Interviewer: The site has a lone tryptophan, on a strand near a leucine-rich helix. What protein is this?

Designer: A TIGR00299 family protein from Caldicoprobacter, possibly just one domain of it. The structures and outcomes I describe are model predictions, plausible but not confirmed by measurement.

Interviewer: The target sequence is: MKVIETNIDDMSGEFLGFLMELLLQHNALDVWYTPIYMKKNRPGVKVSVLCHPQDQEKLEDILLRETTTLGVRSYSAFRKTLQRQWIKVSTRYGYIRIKVAYGDGVFKAAPEYEDCRLASRTYGVSLREIYDEAMQEFSKLDIKLKVLESNV

The starting design, a 66-residue helical minibinder, is: RNLIEELRALLIEFIVKLQNGESEEELKKLADKIFEKVDANGDKEEAKELVKEVIKEIMEFVEKNR

Structure prediction before any mutation:
Amino acid sequence: MKVIETNIDDMSGEFLGFLMELLLQHNALDVWYTPIYMKKNRPGVKVSVLCHPQDQEKLEDILLRETTTLGVRSYSAFRKTLQRQWIKVSTRYGYIRIKVAYGDGVFKAAPEYEDCRLASRTYGVSLREIYDEAMQEFSKLDIKLKVLESNV
Amino acid sequence: RNLIEELRALLIEFIVKLQNGESEEELKKLADKIFEKVDANGDKEEAKELVKEVIKEIMEFVEKNR
């Protein structure tokens, strides 16, 4: 993956908002702004764009055209991510997907927010109560996996 | 440690494939892979029986949650 960056000290929030939309429309994976102080202690913004290498030239051209910058810089970025899977559990409030993330000695599980939100709205039950029941159902499965881990 | 993490990852994949209605042939391939990992790393009779029981419980869990 690539990160493209430039520092800007003379654009309003309106132009920065438009720039973000334009970059995302042209396949930027992410766009963010970092408040910075530039030389002579002038306040500015660092514009950062995450993209695939094949989109880099196009996104650089957009930055050069749509901002006051005279140049952009880039670097390669490498991402370490957990494996992710969805395990469905049945609750009194319907099916809730459990997002399971794992790798490198880490294991995490949490209910999918959107499933819980919809169930909360449908049944008039607090988000917390739905979250807790979904995790309780998941724990029945997780206990079985842990027994295997302890005895292998 | 690597065995534990590898087995968990394979069992999670098995759960996901079973829930998604994948073919018995694909599920069997994955189960065979799980048993191969167990065979490679220890006392295969006791560990094999535990893996069989865990797989059985997974299948019951998925069926109950259909």

Each round mutates the parent sequence, the best design so far. What does I12A do, in the binder's first helix?

Designer: Predicted binding is far weaker. I12 rests against the target's Q85, Y102 and F107, whereas with alanine the model finds no reliable binding arrangement. That largely aromatic patch probably needs a bulky nonpolar partner.

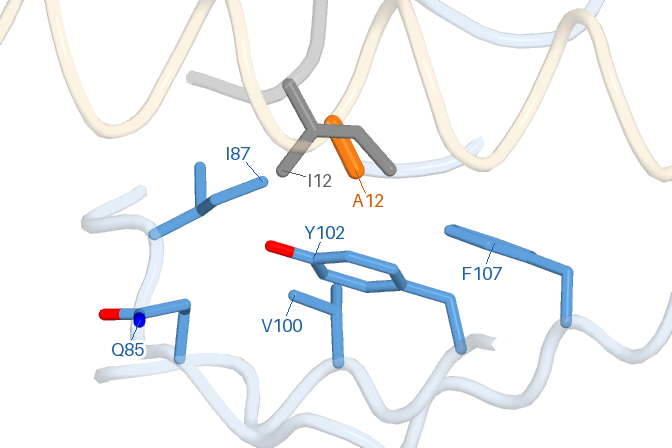
I12A beside target Q85, Y102 and F107, with the old side chain gray, the new one orange and target residues blue. These views use one predicted model apiece and draw its polar contacts as dashes; the discussion ignores those that don't recur across predictions.

Interviewer: And V16Y, a turn further along?

Designer: It is predicted to be neutral. Valine and tyrosine both lie against the target's Q85, so the ring apparently fits without adding anything.

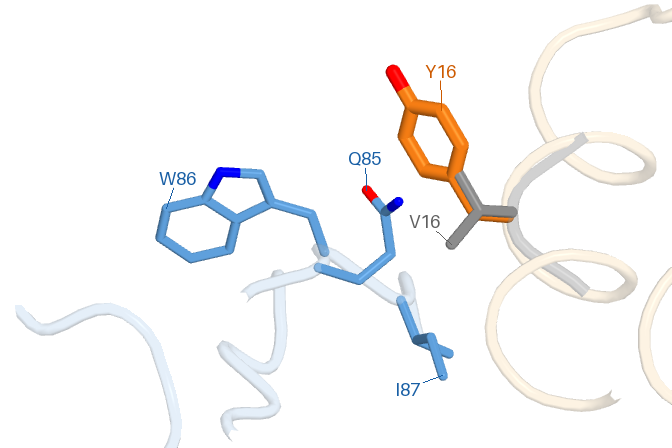
V16Y with target Q85, W86 and I87.

Interviewer: What about R66Q, at the binder's tail?

Designer: It scores level with the parent sequence. Both residues hydrogen-bond to the target's Y95 through their backbone, which probably makes the side chain unimportant.

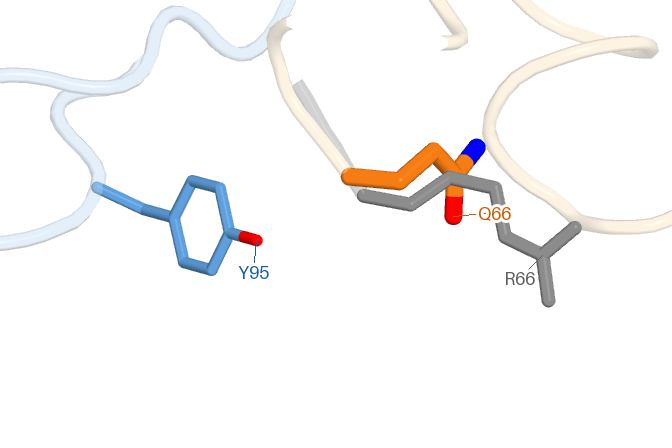
R66Q with target Y95.

Interviewer: How does R8K fare in the first helix?

Designer: Predicted binding is about the same. Lysine gives up arginine's contact with the target's F107 but keeps the salt bridge to E149. Positive charge may be enough in this setting.

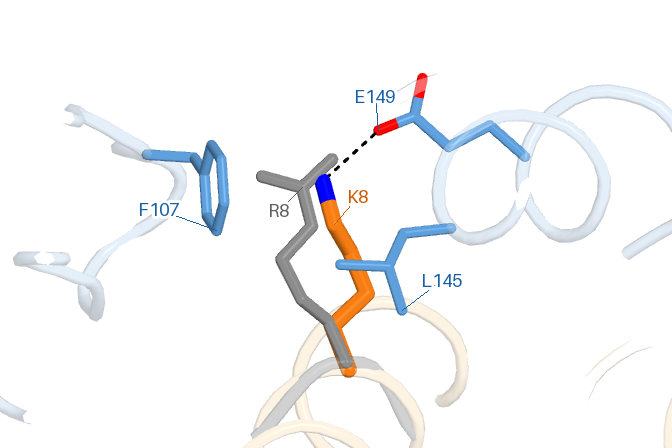
R8K with target F107, L145 and E149.

Interviewer: And I55M, in the third helix?

Designer: That is also predicted to be neutral. Neither side chain touches the target consistently.

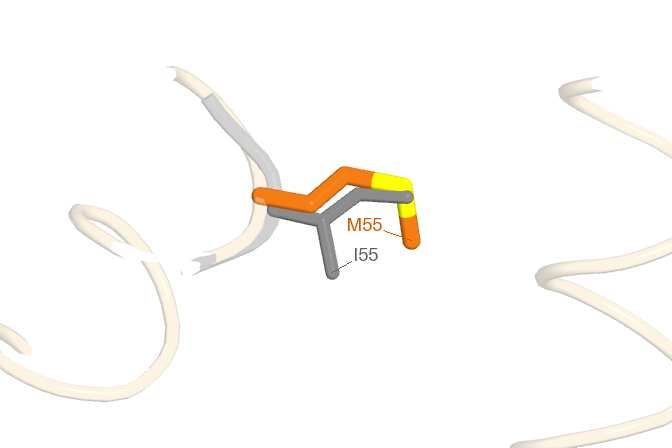
I55M, with no target residue close enough to draw.

Interviewer: What happens with E5D?

Designer: It is predicted to stabilize the complex. Glutamate hydrogen-bonds to the backbone of G105 in a target loop. Aspartate keeps that bond, adds one to the D104 backbone and nestles against D104. Binder L11 and I15 also gain contacts with target L148 and L145, respectively. The shorter side chain may let the helix sit closer. D5 joins the parent sequence.

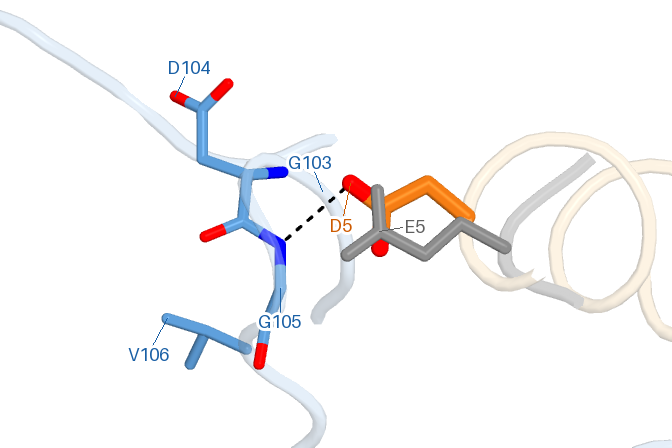
E5D with target G103, D104 and G105.

Interviewer: What about D5A with V16H?

Designer: The pair is predicted to be strongly deleterious. Alanine lets go of the target loop, and binder E57 loses its salt bridge to target K144. Histidine gains hydrogen bonds to the target's Q85 and W86 backbone, but these evidently don't compensate. I suspect the lost loop contact, though neither mutation appears alone.

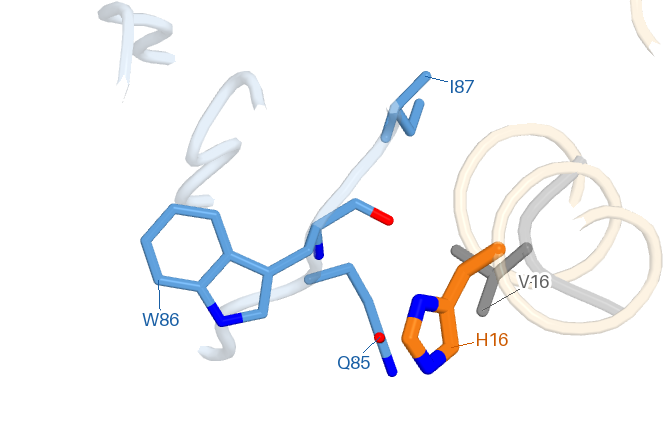
V16H with target Q85, W86 and I87.

Interviewer: Suppose R8K comes with Q19N, at the far end of that helix?

Designer: Together they score far below the parent sequence. R8 pairs with target E149 and Q19 hydrogen-bonds to the K88 backbone, but the mutant has no dependable placement. R8K alone is neutral in the earlier parent, so asparagine may be too short, or the two shortenings may compound.

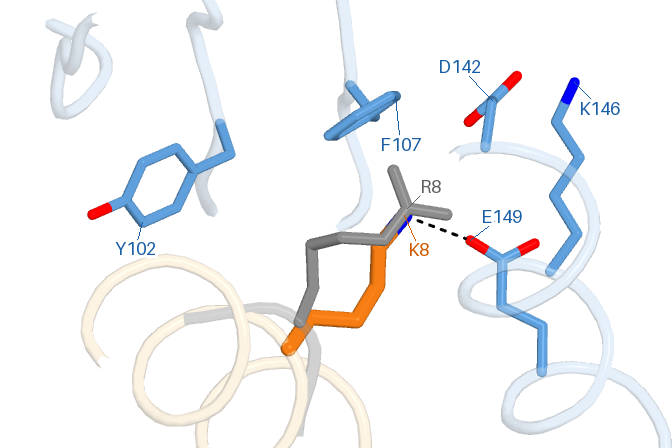
R8K with target F107, D142 and E149.

Interviewer: And L7S, also in the first helix?

Designer: Predicted binding is much weaker. Leucine fits against L148, E149 and V152 at the end of the target's helix, while serine only grazes V152. Binder L3, I15 and L50 lose nonpolar contacts too, suggesting that L7 supports a wider hydrophobic cluster.

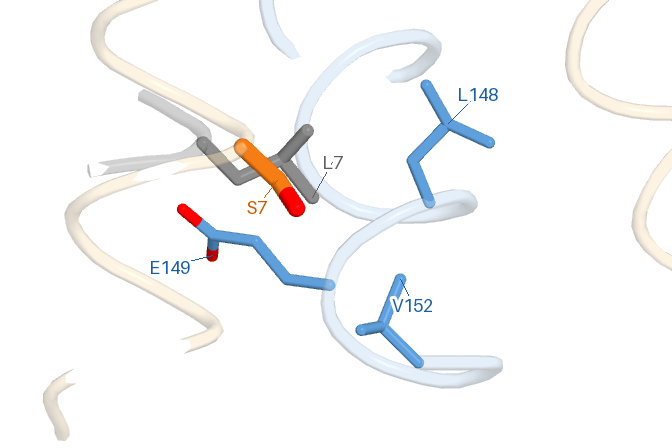
L7S with target L148, E149 and V152.

Interviewer: What do A47L and V51T do in the third helix?

Designer: They are predicted to be beneficial. Leucine reaches the target's N151 and V152, where alanine has no lasting contact, and threonine settles against L148, which valine only brushes. Fuller coverage of the target's helix may explain it, even though binder D5 loses its hydrogen bond to D104. I can't divide the credit, and both carry forward.

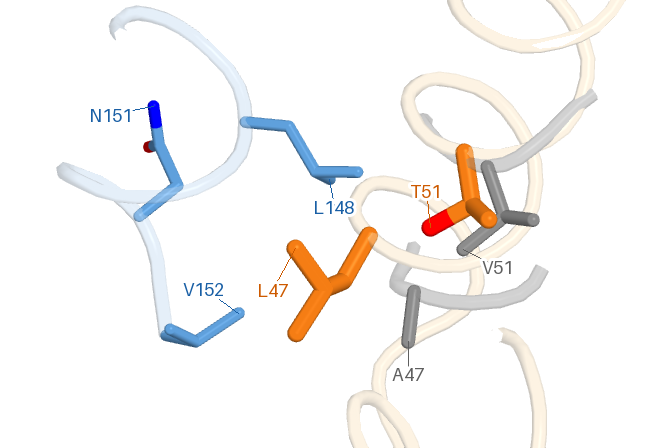
A47L and V51T with target L148, N151 and V152.

Interviewer: How about R8Y with L11R?

Designer: They are predicted to destabilize the complex greatly. In this parent, R8 forms salt bridges with the target's D142 and E149, and L11 lies against L145 and L148. The mutant has no convincing bound arrangement. Removing a paired charge or pushing one among leucines could each be responsible.

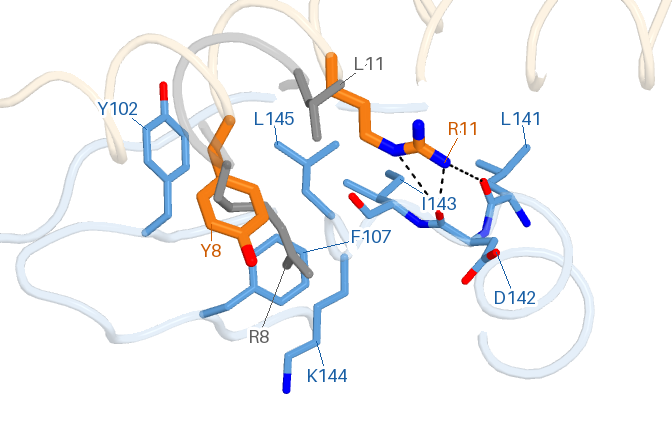
R8Y and L11R with target F107, D142 and L145.

Interviewer: And Q19L by itself?

Designer: It scores below the parent sequence. Leucine keeps glutamine's contacts with target I87 and K88 but cannot hydrogen-bond to the backbone of W86 and K88. Considering Q19N too, this strand seems to favor a polar group with glutamine's reach.

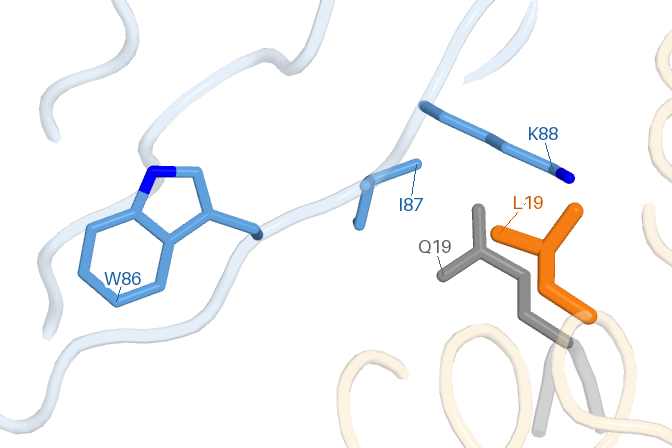
Q19L with target W86, I87 and K88.

Interviewer: What about L47S with E57D, in the third helix?

Designer: Predicted binding is essentially unchanged. Serine drops leucine's contacts with target N151 and V152, while aspartate stays against K144 and adds a salt bridge. The effects may cancel, or both may be small. The parent sequence stands.

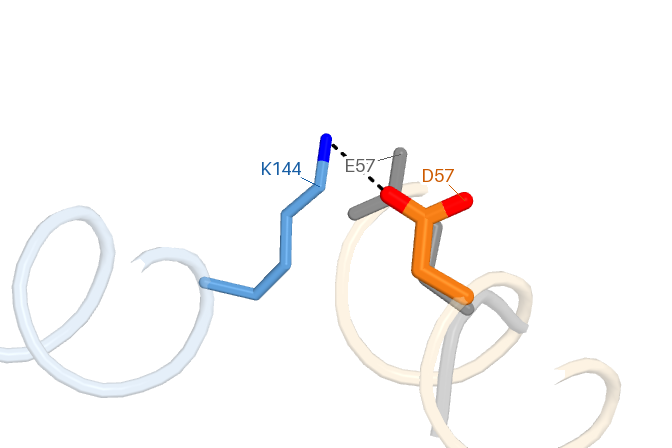
E57D with target K144.

Interviewer: And F61W, further along that helix?

Designer: Predicted binding is stronger. Phenylalanine touches the target's V89 and L141. Tryptophan keeps those, extends to I87, E137 and K140, and hydrogen-bonds to the E137 backbone. Its larger ring system seems to fill the space between strand and helix, with a ring NH that phenylalanine lacks. Binder D5 also regains its bond to D104. W61 enters the parent sequence.

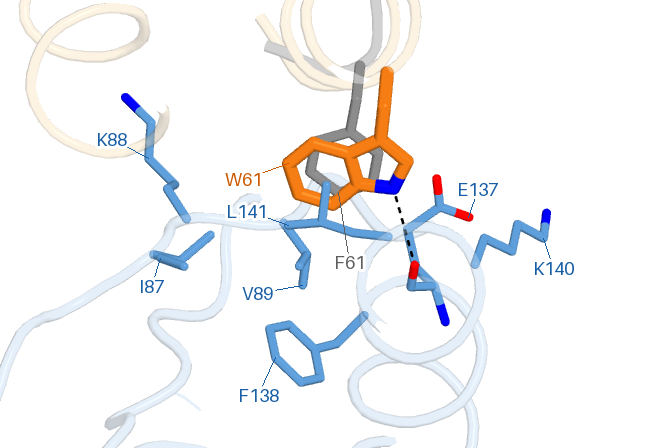
F61W with target I87, V89, E137, K140 and L141.

Interviewer: What does I15V do, back in the first helix?

Designer: It is predicted to be neutral. Valine no longer reaches the target's L145 but still meets I87 and L141, which appears sufficient.

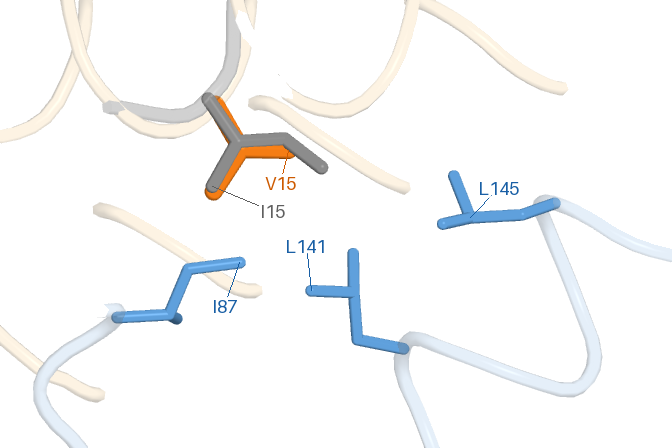
I15V with target I87, L141 and L145.

Interviewer: And L7A?

Designer: That is predicted to be deleterious. Alanine loses leucine's hold on target L148, E149 and V152, and binder R8 loses its salt bridge to D142. As with serine, a small side chain probably leaves this patch underfilled.

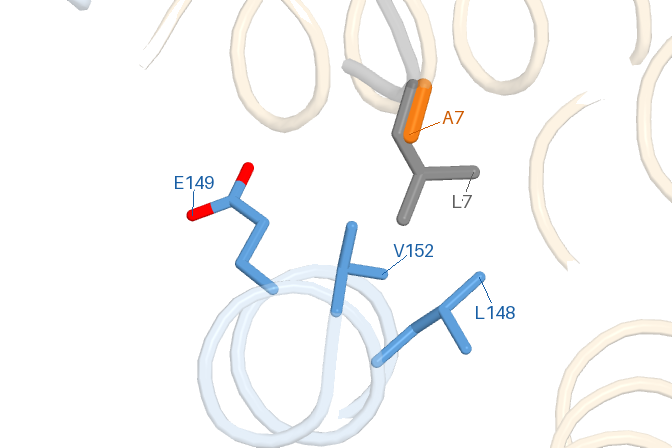
L7A with target L148, E149 and V152.

Interviewer: What if I15V is combined with I4L?

Designer: The pair scores about even with the parent sequence, so neither is kept. L4 retains isoleucine's contact with target E149 and adds V152, while V15 again falls short of L145. Binder D5 also lies near the like charge of D104. None of this appears to shift the balance.

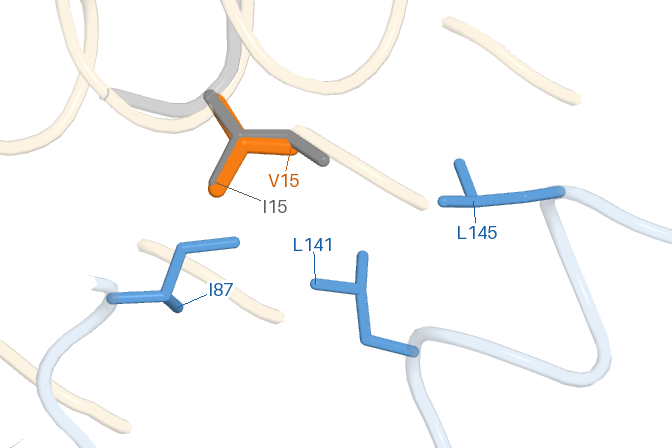
I15V with target I87, L141 and L145.

Interviewer: How do L7Y and A9V fare?

Designer: Predicted binding is far weaker. Tyrosine keeps leucine's contacts with target L148 and V152 but loses E149, and valine touches Y102 as alanine does. Binder D5 comes away from D104, L11 leaves L148, and R8 nears the positive K146. The added bulk may displace the helix, but either mutation could be the cause.

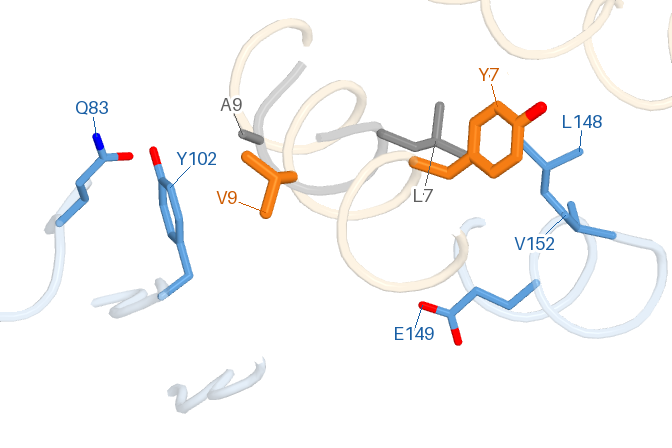
L7Y and A9V with target Y102, L148, E149 and V152.

Interviewer: Which design is best overall?

Designer: The one carrying E5D, A47L, V51T and F61W. It scores far above the starting design, with a confidently predicted interface.

Its sequence is: RNLIDELRALLIEFIVKLQNGESEEELKKLADKIFEKVDANGDKEELKELTKEVIKEIMEWVEKNR

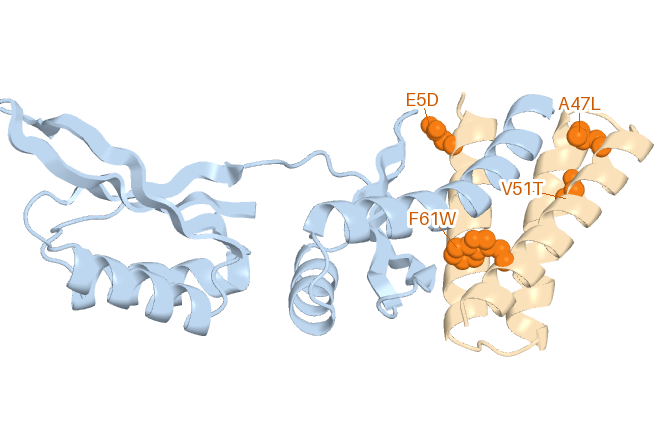
The final complex, with the target pale blue, the binder pale orange and side chains that differ from the start as orange spheres.

Interviewer: So what does this target want from a binder?

Designer: The predictions favor a hydrophobic core along the target's helix and neighboring strands. That means leucine at binder position 7 against L148 and V152, a bulky nonpolar residue like isoleucine at 12 against Y102, and tryptophan at 61 between V89 and L141. Leucine at 11 and isoleucine or valine at 15 complete that surface. L47 and T51 are favored as a pair, though L47 may be dispensable.

Around the core, they favor aspartate at 5 for the backbone of the D104 and G105 loop, a positive residue at 8 for E149, and glutamine at 19 for the K88 backbone. Positions 16, 55 and 66 tolerate the single mutations tried.

They argue against shrinking position 7 or 12 and against removing the hydrogen-bonding group at 19. Less certainly, since the evidence comes from paired mutations, they disfavor alanine at 5, tyrosine at 8, a charge at 11 and extra bulk at 7 and 9.